# A nanobody against the helix and strand surface of ribosomal protein S8

A tyrosine on a strand of the target, 30S ribosomal protein S8 from Microbotryomycetes, lies where the nanobody's CDR1 and CDR2 loops meet. Beside it runs a helix that faces CDR3. The structures and binding effects described here all come from computation, and none has been measured.

Target sequence: MARHRWVPLAPTTQHMSLLSLLLSHGFISSVSYGSTNTSAASPPDPSSYAAARVSDKRVWAELKYRHDRPVLNKMRLVSSPSRRIFMDKDEIRRFVRGSRVKFVPGLGLGEVALVKSNEGWVDGREAVRRGLGGEVIARVG

Starting nanobody: QLQLVESGGGLVQAGGSMRLSCAASRNYFLHEGGWHRQAPGKQRELVAKIVEVNQQWADSVKGRFTISRDNTKNTVYLQMNSLKVEDTAVYYCAAKTFRLQNGYWGQGTQVTVSS

Residues are numbered sequentially along each chain, not by an antibody scheme, which makes that tyrosine target Y33. Every edit is in the nanobody, and each mutant is built on and compared with the best design so far.

## CDR1 and the patch between helix and strands

In CDR1, R26 grazes target L23, while F29 rests against target M16, S20, V31, Y33 and V59. What is the expected binding outcome of R26V with F29S?

Probably greatly diminished binding, and the model cannot place the mutant reliably. Serine would leave a largely hydrophobic patch uncovered, though the two edits are not separated here.

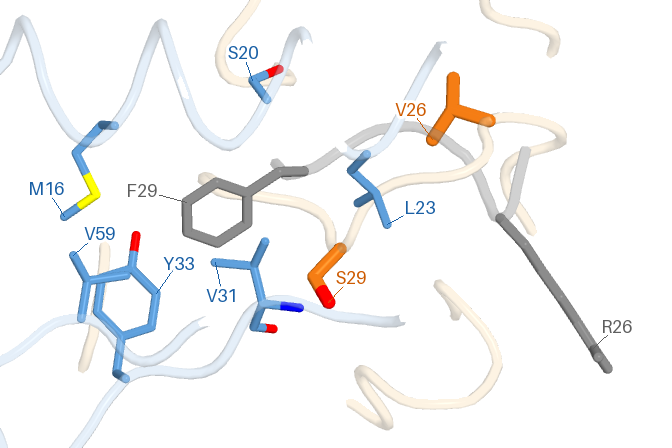
F29S and R26V are laid onto the earlier pose near target M16, L23 and Y33, with old side chains gray, new ones orange and target residues blue. In every panel, a dashed line is a polar contact in that particular model; the description keeps to bonds found in a majority of the models.

Could you tell me whether F29V alone, at that same patch, improves affinity?

No, predicted affinity drops sharply, and no dependable pose emerges. Valine is hydrophobic but probably too short to span the gap from helix to strands.

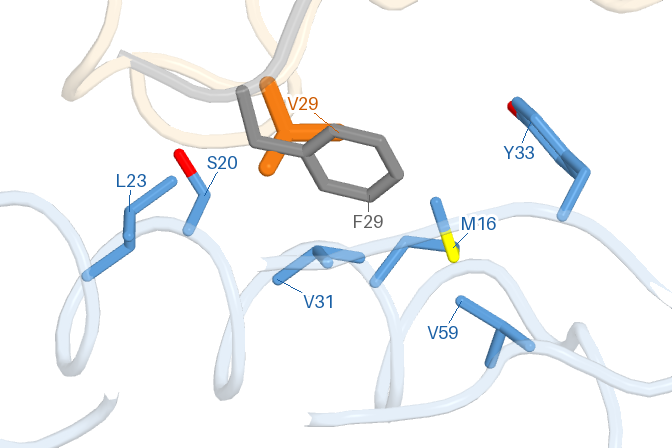
F29V is shown among target M16, V31, Y33 and V59.

In CDR3, R99 lies against target S20 and L21, hydrogen-bonds to S24 and forms a salt bridge with E126. Would R99K, together with F29Y at the hydrophobic patch, leave the nanobody binding any differently?

Yes, it is predicted to bind far more weakly, with its placement uncertain. The tyrosine hydroxyl may be costly to bury, or lysine may fit poorly along the helix.

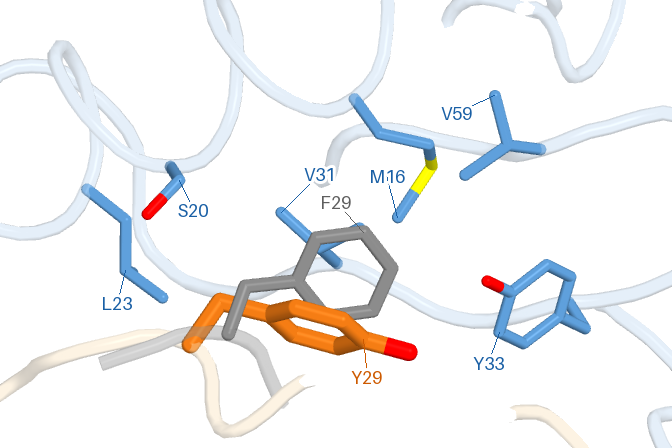
F29Y is shown with target M16, V31, Y33 and V59.

## The loops around target M16 and Y33

F98 in CDR3 leans on target M16 and makes a backbone hydrogen bond to S17. Is the interaction likely to be reinforced by F98Y?

Yes, the prediction is a reinforced interaction. Y98 keeps those contacts and adds a hydrogen bond to target Y33. Nanobody L30 also gains a backbone hydrogen bond to Y33, while nanobody N27 loses its packing against target S24. The hydroxyl seems to find a polar partner without displacing the ring. F98Y is carried forward.

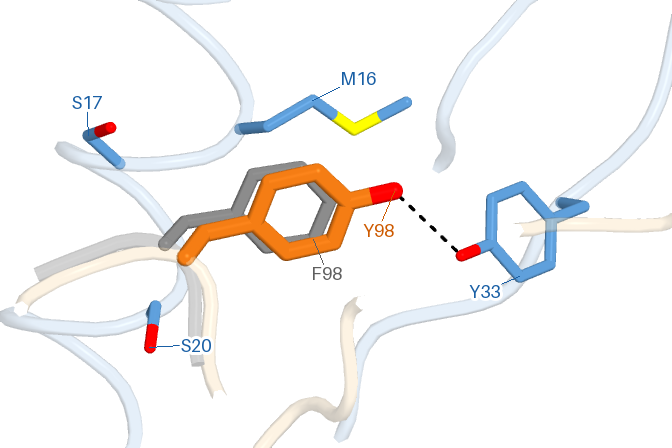
F98Y is shown beside target M16, S17, S20 and Y33.

Nanobody L30 and Y98 now both hydrogen-bond to target Y33. Does a mutant with L30I and Y98T bind more tightly than the best design so far?

No; modelled binding is much weaker, without a trustworthy pose. Threonine probably lacks the reach of the ring, and isoleucine's branching may also disturb the CDR1 backbone.

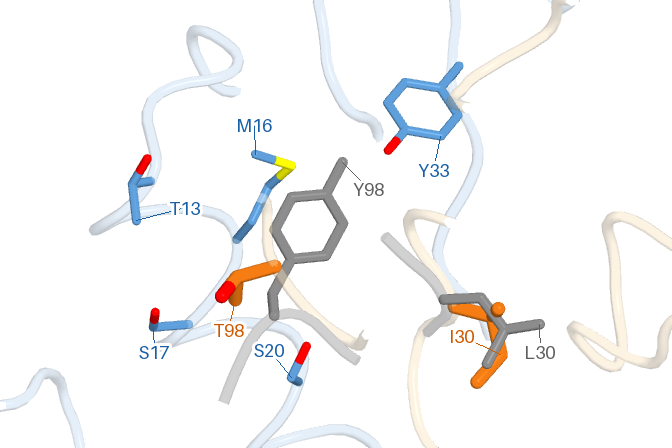
Y98T and L30I are shown near target M16, S17 and Y33.

Nanobody Y28 only brushes target L23, while its neighbour F29 covers the hydrophobic patch. What is the expected outcome of Y28K with F29T?

Probably a large loss of binding, and the bound arrangement is unresolved. Since F29V alone does similar harm, losing the F29 ring could be explanation enough, leaving the effect of Y28K unknown.

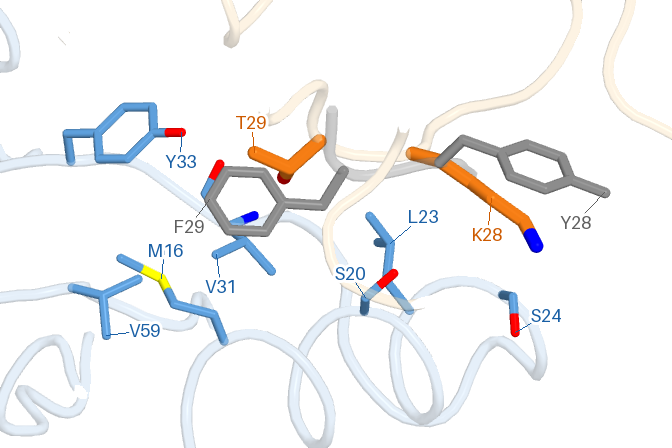
F29T and Y28K are laid onto the earlier pose near target M16, L23, V31 and Y33.

E52 in CDR2 rests on target Y33. Nanobody R99 keeps its helix contacts and salt bridge, and here also pairs backbone to backbone with target W121. Do E52I and R99G together improve affinity?

No, computed affinity falls steeply, and no reliable complex results. Glycine gives up side-chain packing and may loosen CDR3, but E52I could contribute too.

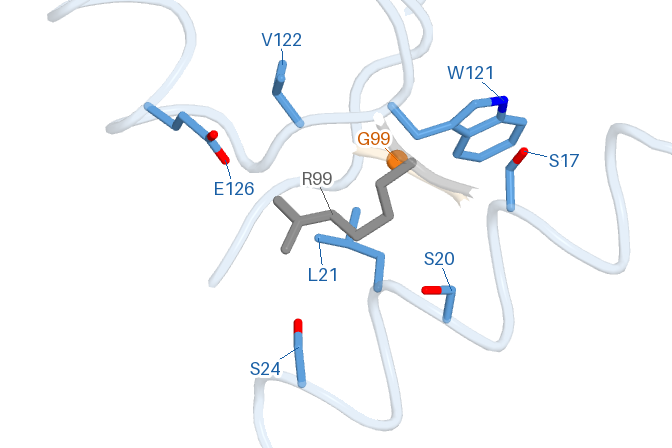
R99G is laid onto the earlier pose beside target S20, L21, S24, W121 and E126.

Nanobody Y98 touches target M16, S17 and Y33. Would Y98Q make any difference to binding?

Yes, predicted binding is far weaker, and the pose is in doubt. Glutamine can form hydrogen bonds, so the result suggests that the broad, rigid ring matters as well.

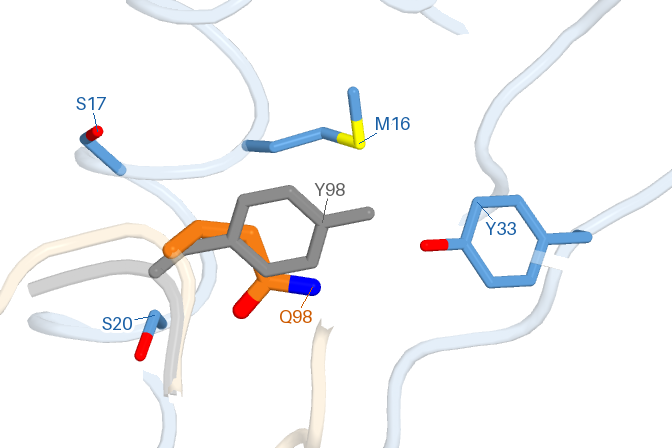
Y98Q is shown with target M16, S17, S20 and Y33.

Nanobody R26 makes only glancing contact with target L23. Is R26F likely to reinforce the interaction?

No, the model suggests it is undermined. F26 finds no lasting contact with the target, so its ring may simply be left exposed. The contacts alone do not explain the loss.

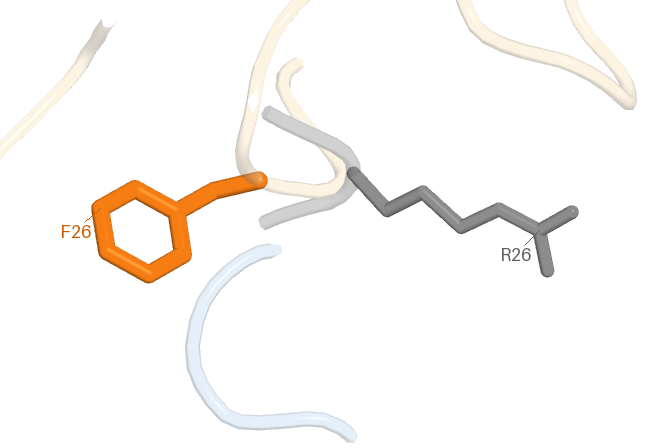
R26F is shown with the old binder laid onto the new pose and no target residue close enough to draw.

V53 in CDR2 sits against target Y33, Y49 and A50, and nanobody Y98 links target M16 and Y33. Does a mutant with V53Y and Y98I bind more tightly?

No; binding is predicted to be weaker. Y53 retains only target Y33, while I98 lies against target T13, M16 and S17 without the former hydrogen bonds. The bonds from L30 to target Y33 and from R99 to target S24 also go. New packing of R99 on target S17 and Q101 on target E119 apparently does not compensate, though neither edit can be blamed alone.

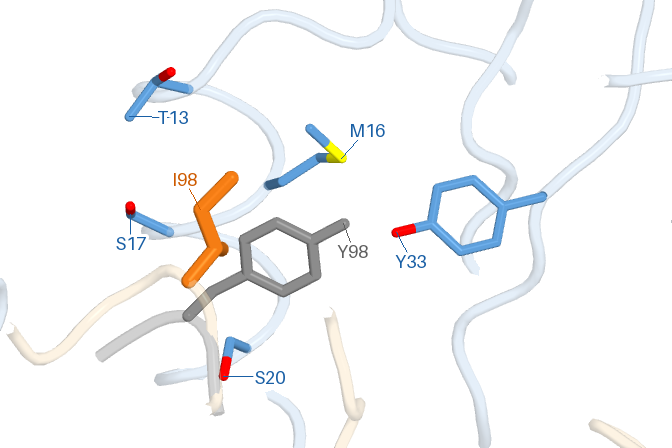
Y98I is shown near target T13, M16, S17 and Y33.

Nanobody F29 still covers the patch around target M16 and V31. What is the expected outcome of F29V now that Y98 is present?

Probably much diminished binding, again with no settled pose. The added hydrogen bonds to target Y33 do not seem to substitute for the F29 ring.

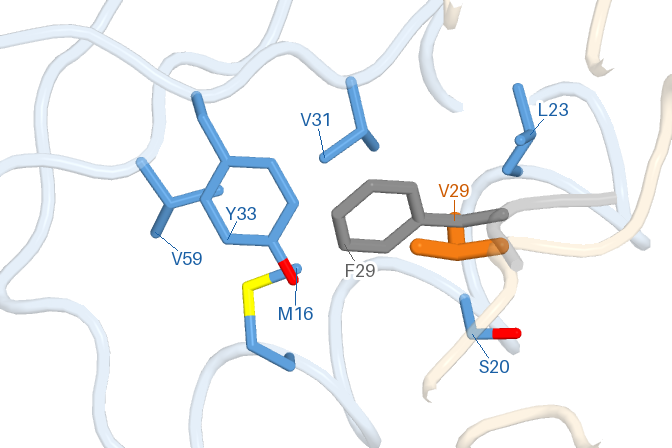
F29V is shown against target M16, S20, V31, Y33 and V59.

## The strand around target W121 and the central patch

Nanobody Y28 skims target L23, and L100 in CDR3 lightly touches target E119, V122, E126 and R130. Can you tell whether Y28G with L100Q improves affinity?

Predicted affinity drops. G28 makes a backbone hydrogen bond to target S20, but Q100 has no stable contact and R99 loses its bond to target S24. A looser CDR1 or the loss of leucine's nonpolar surface could be responsible.

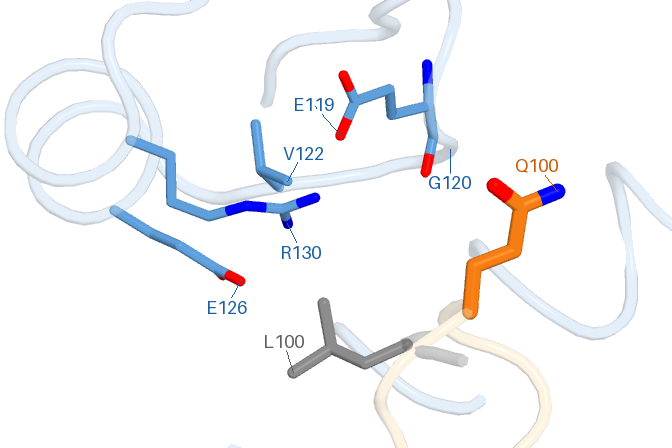
L100Q is shown near target E119, V122, E126 and R130.

Would L100G alone, at that lightly touching position, leave the nanobody binding any differently?

Yes, far more weakly in the model, which cannot position it with confidence. Such light contacts hardly account for this, so leucine may also help hold CDR3 in shape.

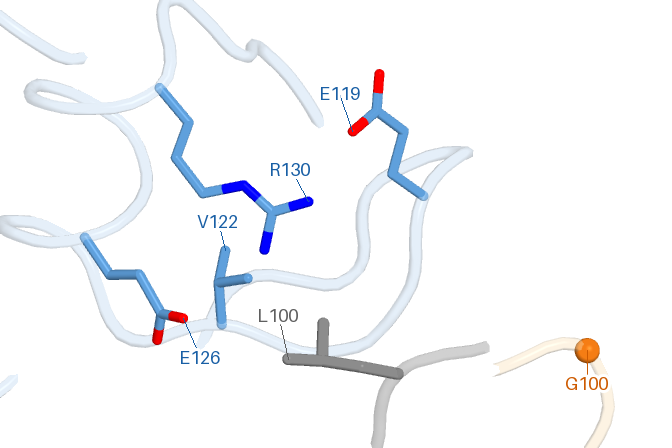
L100G is laid onto the earlier pose beside target E119, V122, E126 and R130.

Is the interaction likely to be reinforced by F29R, where the ring meets target M16, S20, V31, Y33 and V59?

No, it is predicted to be severely undermined, with no convincing pose. Arginine is long enough, but burying its charge among nonpolar side chains is probably costly.

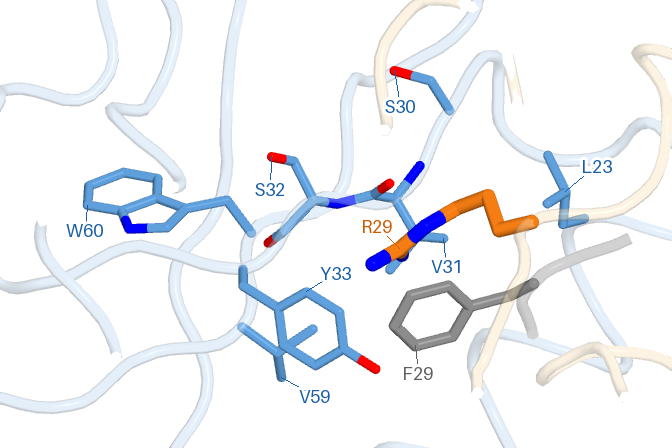
F29R is laid onto the earlier pose near target L23, V31, Y33, V59 and W60.

## CDR2 and CDR3 on the flanks of the site

Nanobody E52 lies against target Y33. Does the E52F mutant bind more tightly than the best design so far?

No; computed binding is far weaker, and the placement is unreliable. Aromatic rings can stack, but there may be no room for one here, or the position may need a polar group.

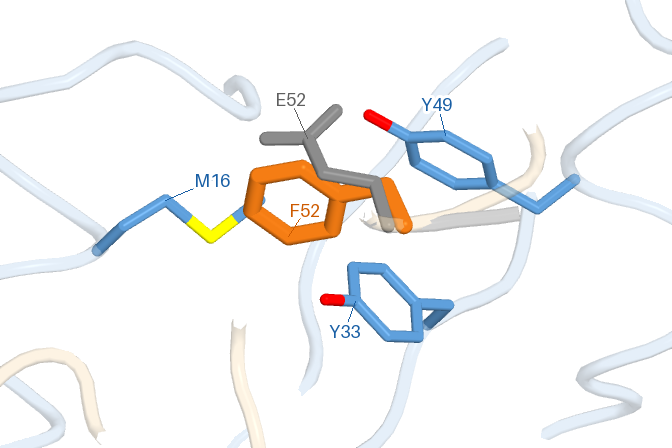
E52F is laid onto the earlier pose beside target M16, Y33 and Y49.

Nanobody V53 contacts target Y33, Y49 and A50. R99 lies along target S20 and L21, with polar links to S24, W121 and E126. What is the expected binding outcome of V53F with R99V?

Probably greatly improved binding. F53 meets the same target residues with a larger surface, and V99 nestles against target S17, S20 and L21. Nanobody L100 takes over the backbone pairing with target W121 and settles onto E119 and V122, while nanobody F29 loses contact with target S20.

The compact valine may let CDR3 sit closer, and phenylalanine may fill the CDR2 site without a tyrosine hydroxyl to accommodate. Neither edit is tested alone, but this combination evidently does without the salt bridge. Both are carried forward.

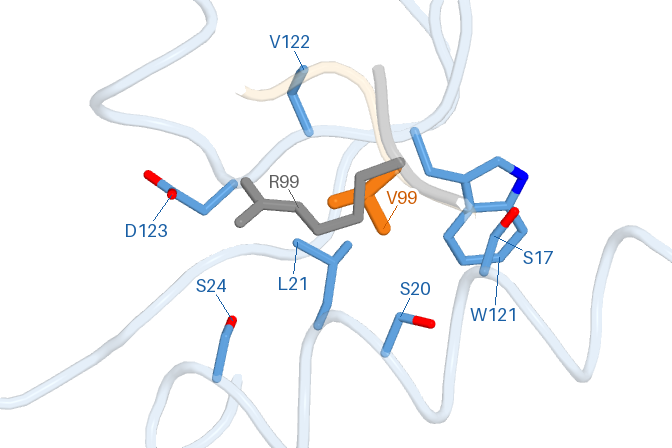
R99V is shown among target S17, S20, L21, S24 and W121.

Nanobody F29 now touches target M16, V31, Y33 and V59. L100 rests on target E119, G120, V122 and R130 and pairs with the W121 backbone. Do F29L and L100Y together improve affinity?

No, predicted affinity drops a long way. L29 touches target M16, S20 and V31 but misses Y33 and V59. Y100 hydrogen-bonds to target E119 and R130 and lies against V122 and R130, and nanobody Q101 reaches target E119. Meanwhile, L30 and E52 lose their contacts with target Y33, and F53 loses target A50. The hold around Y33 seems to loosen, in keeping with the other F29 mutants, though L100Y may share the blame.

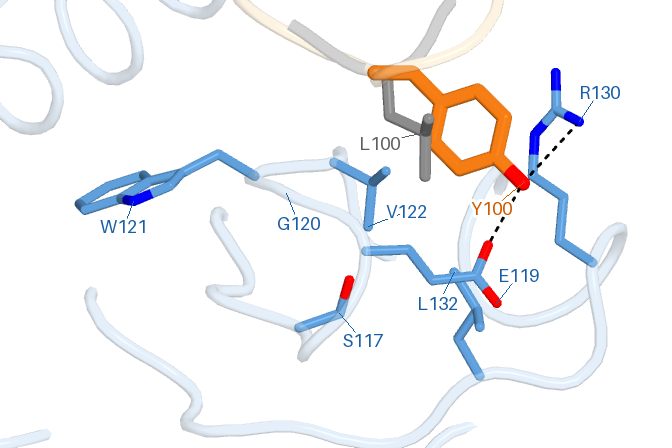
L100Y is shown near target E119, W121, V122 and R130.

## The interface as a whole

The best design overall carries V53F, F98Y and R99V. It has a confidently modelled interface and is predicted to bind far better than the start.

Final nanobody: QLQLVESGGGLVQAGGSMRLSCAASRNYFLHEGGWHRQAPGKQRELVAKIVEFNQQWADSVKGRFTISRDNTKNTVYLQMNSLKVEDTAVYYCAAKTYVLQNGYWGQGTQVTVSS

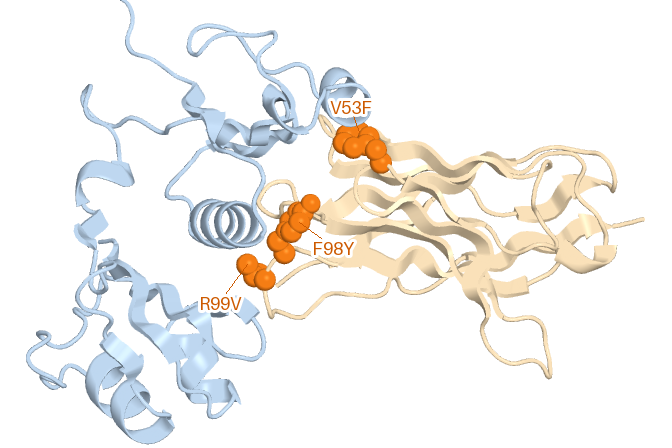
The final complex shows the target in pale blue and the binder in pale orange, with the side chains changed by V53F, F98Y and R99V as orange spheres.

The predictions favor a binder that surrounds target Y33 with aromatic rings. F29 covers the hydrophobic patch at target M16, V31 and V59, F53 extends to target Y49 and A50, and Y98 combines packing on target M16 with a hydrogen bond to Y33. Further along CDR3, they favor compact, nonpolar V99 against the helix, tested only together with F53, and L100 along the strand around target W121.

They also favor keeping nanobody R26 and E52 over putting phenylalanine at either position. The changes to avoid, on these predictions, are a smaller or charged side chain at nanobody position 29, loss of the ring at 98, and glycine at 100.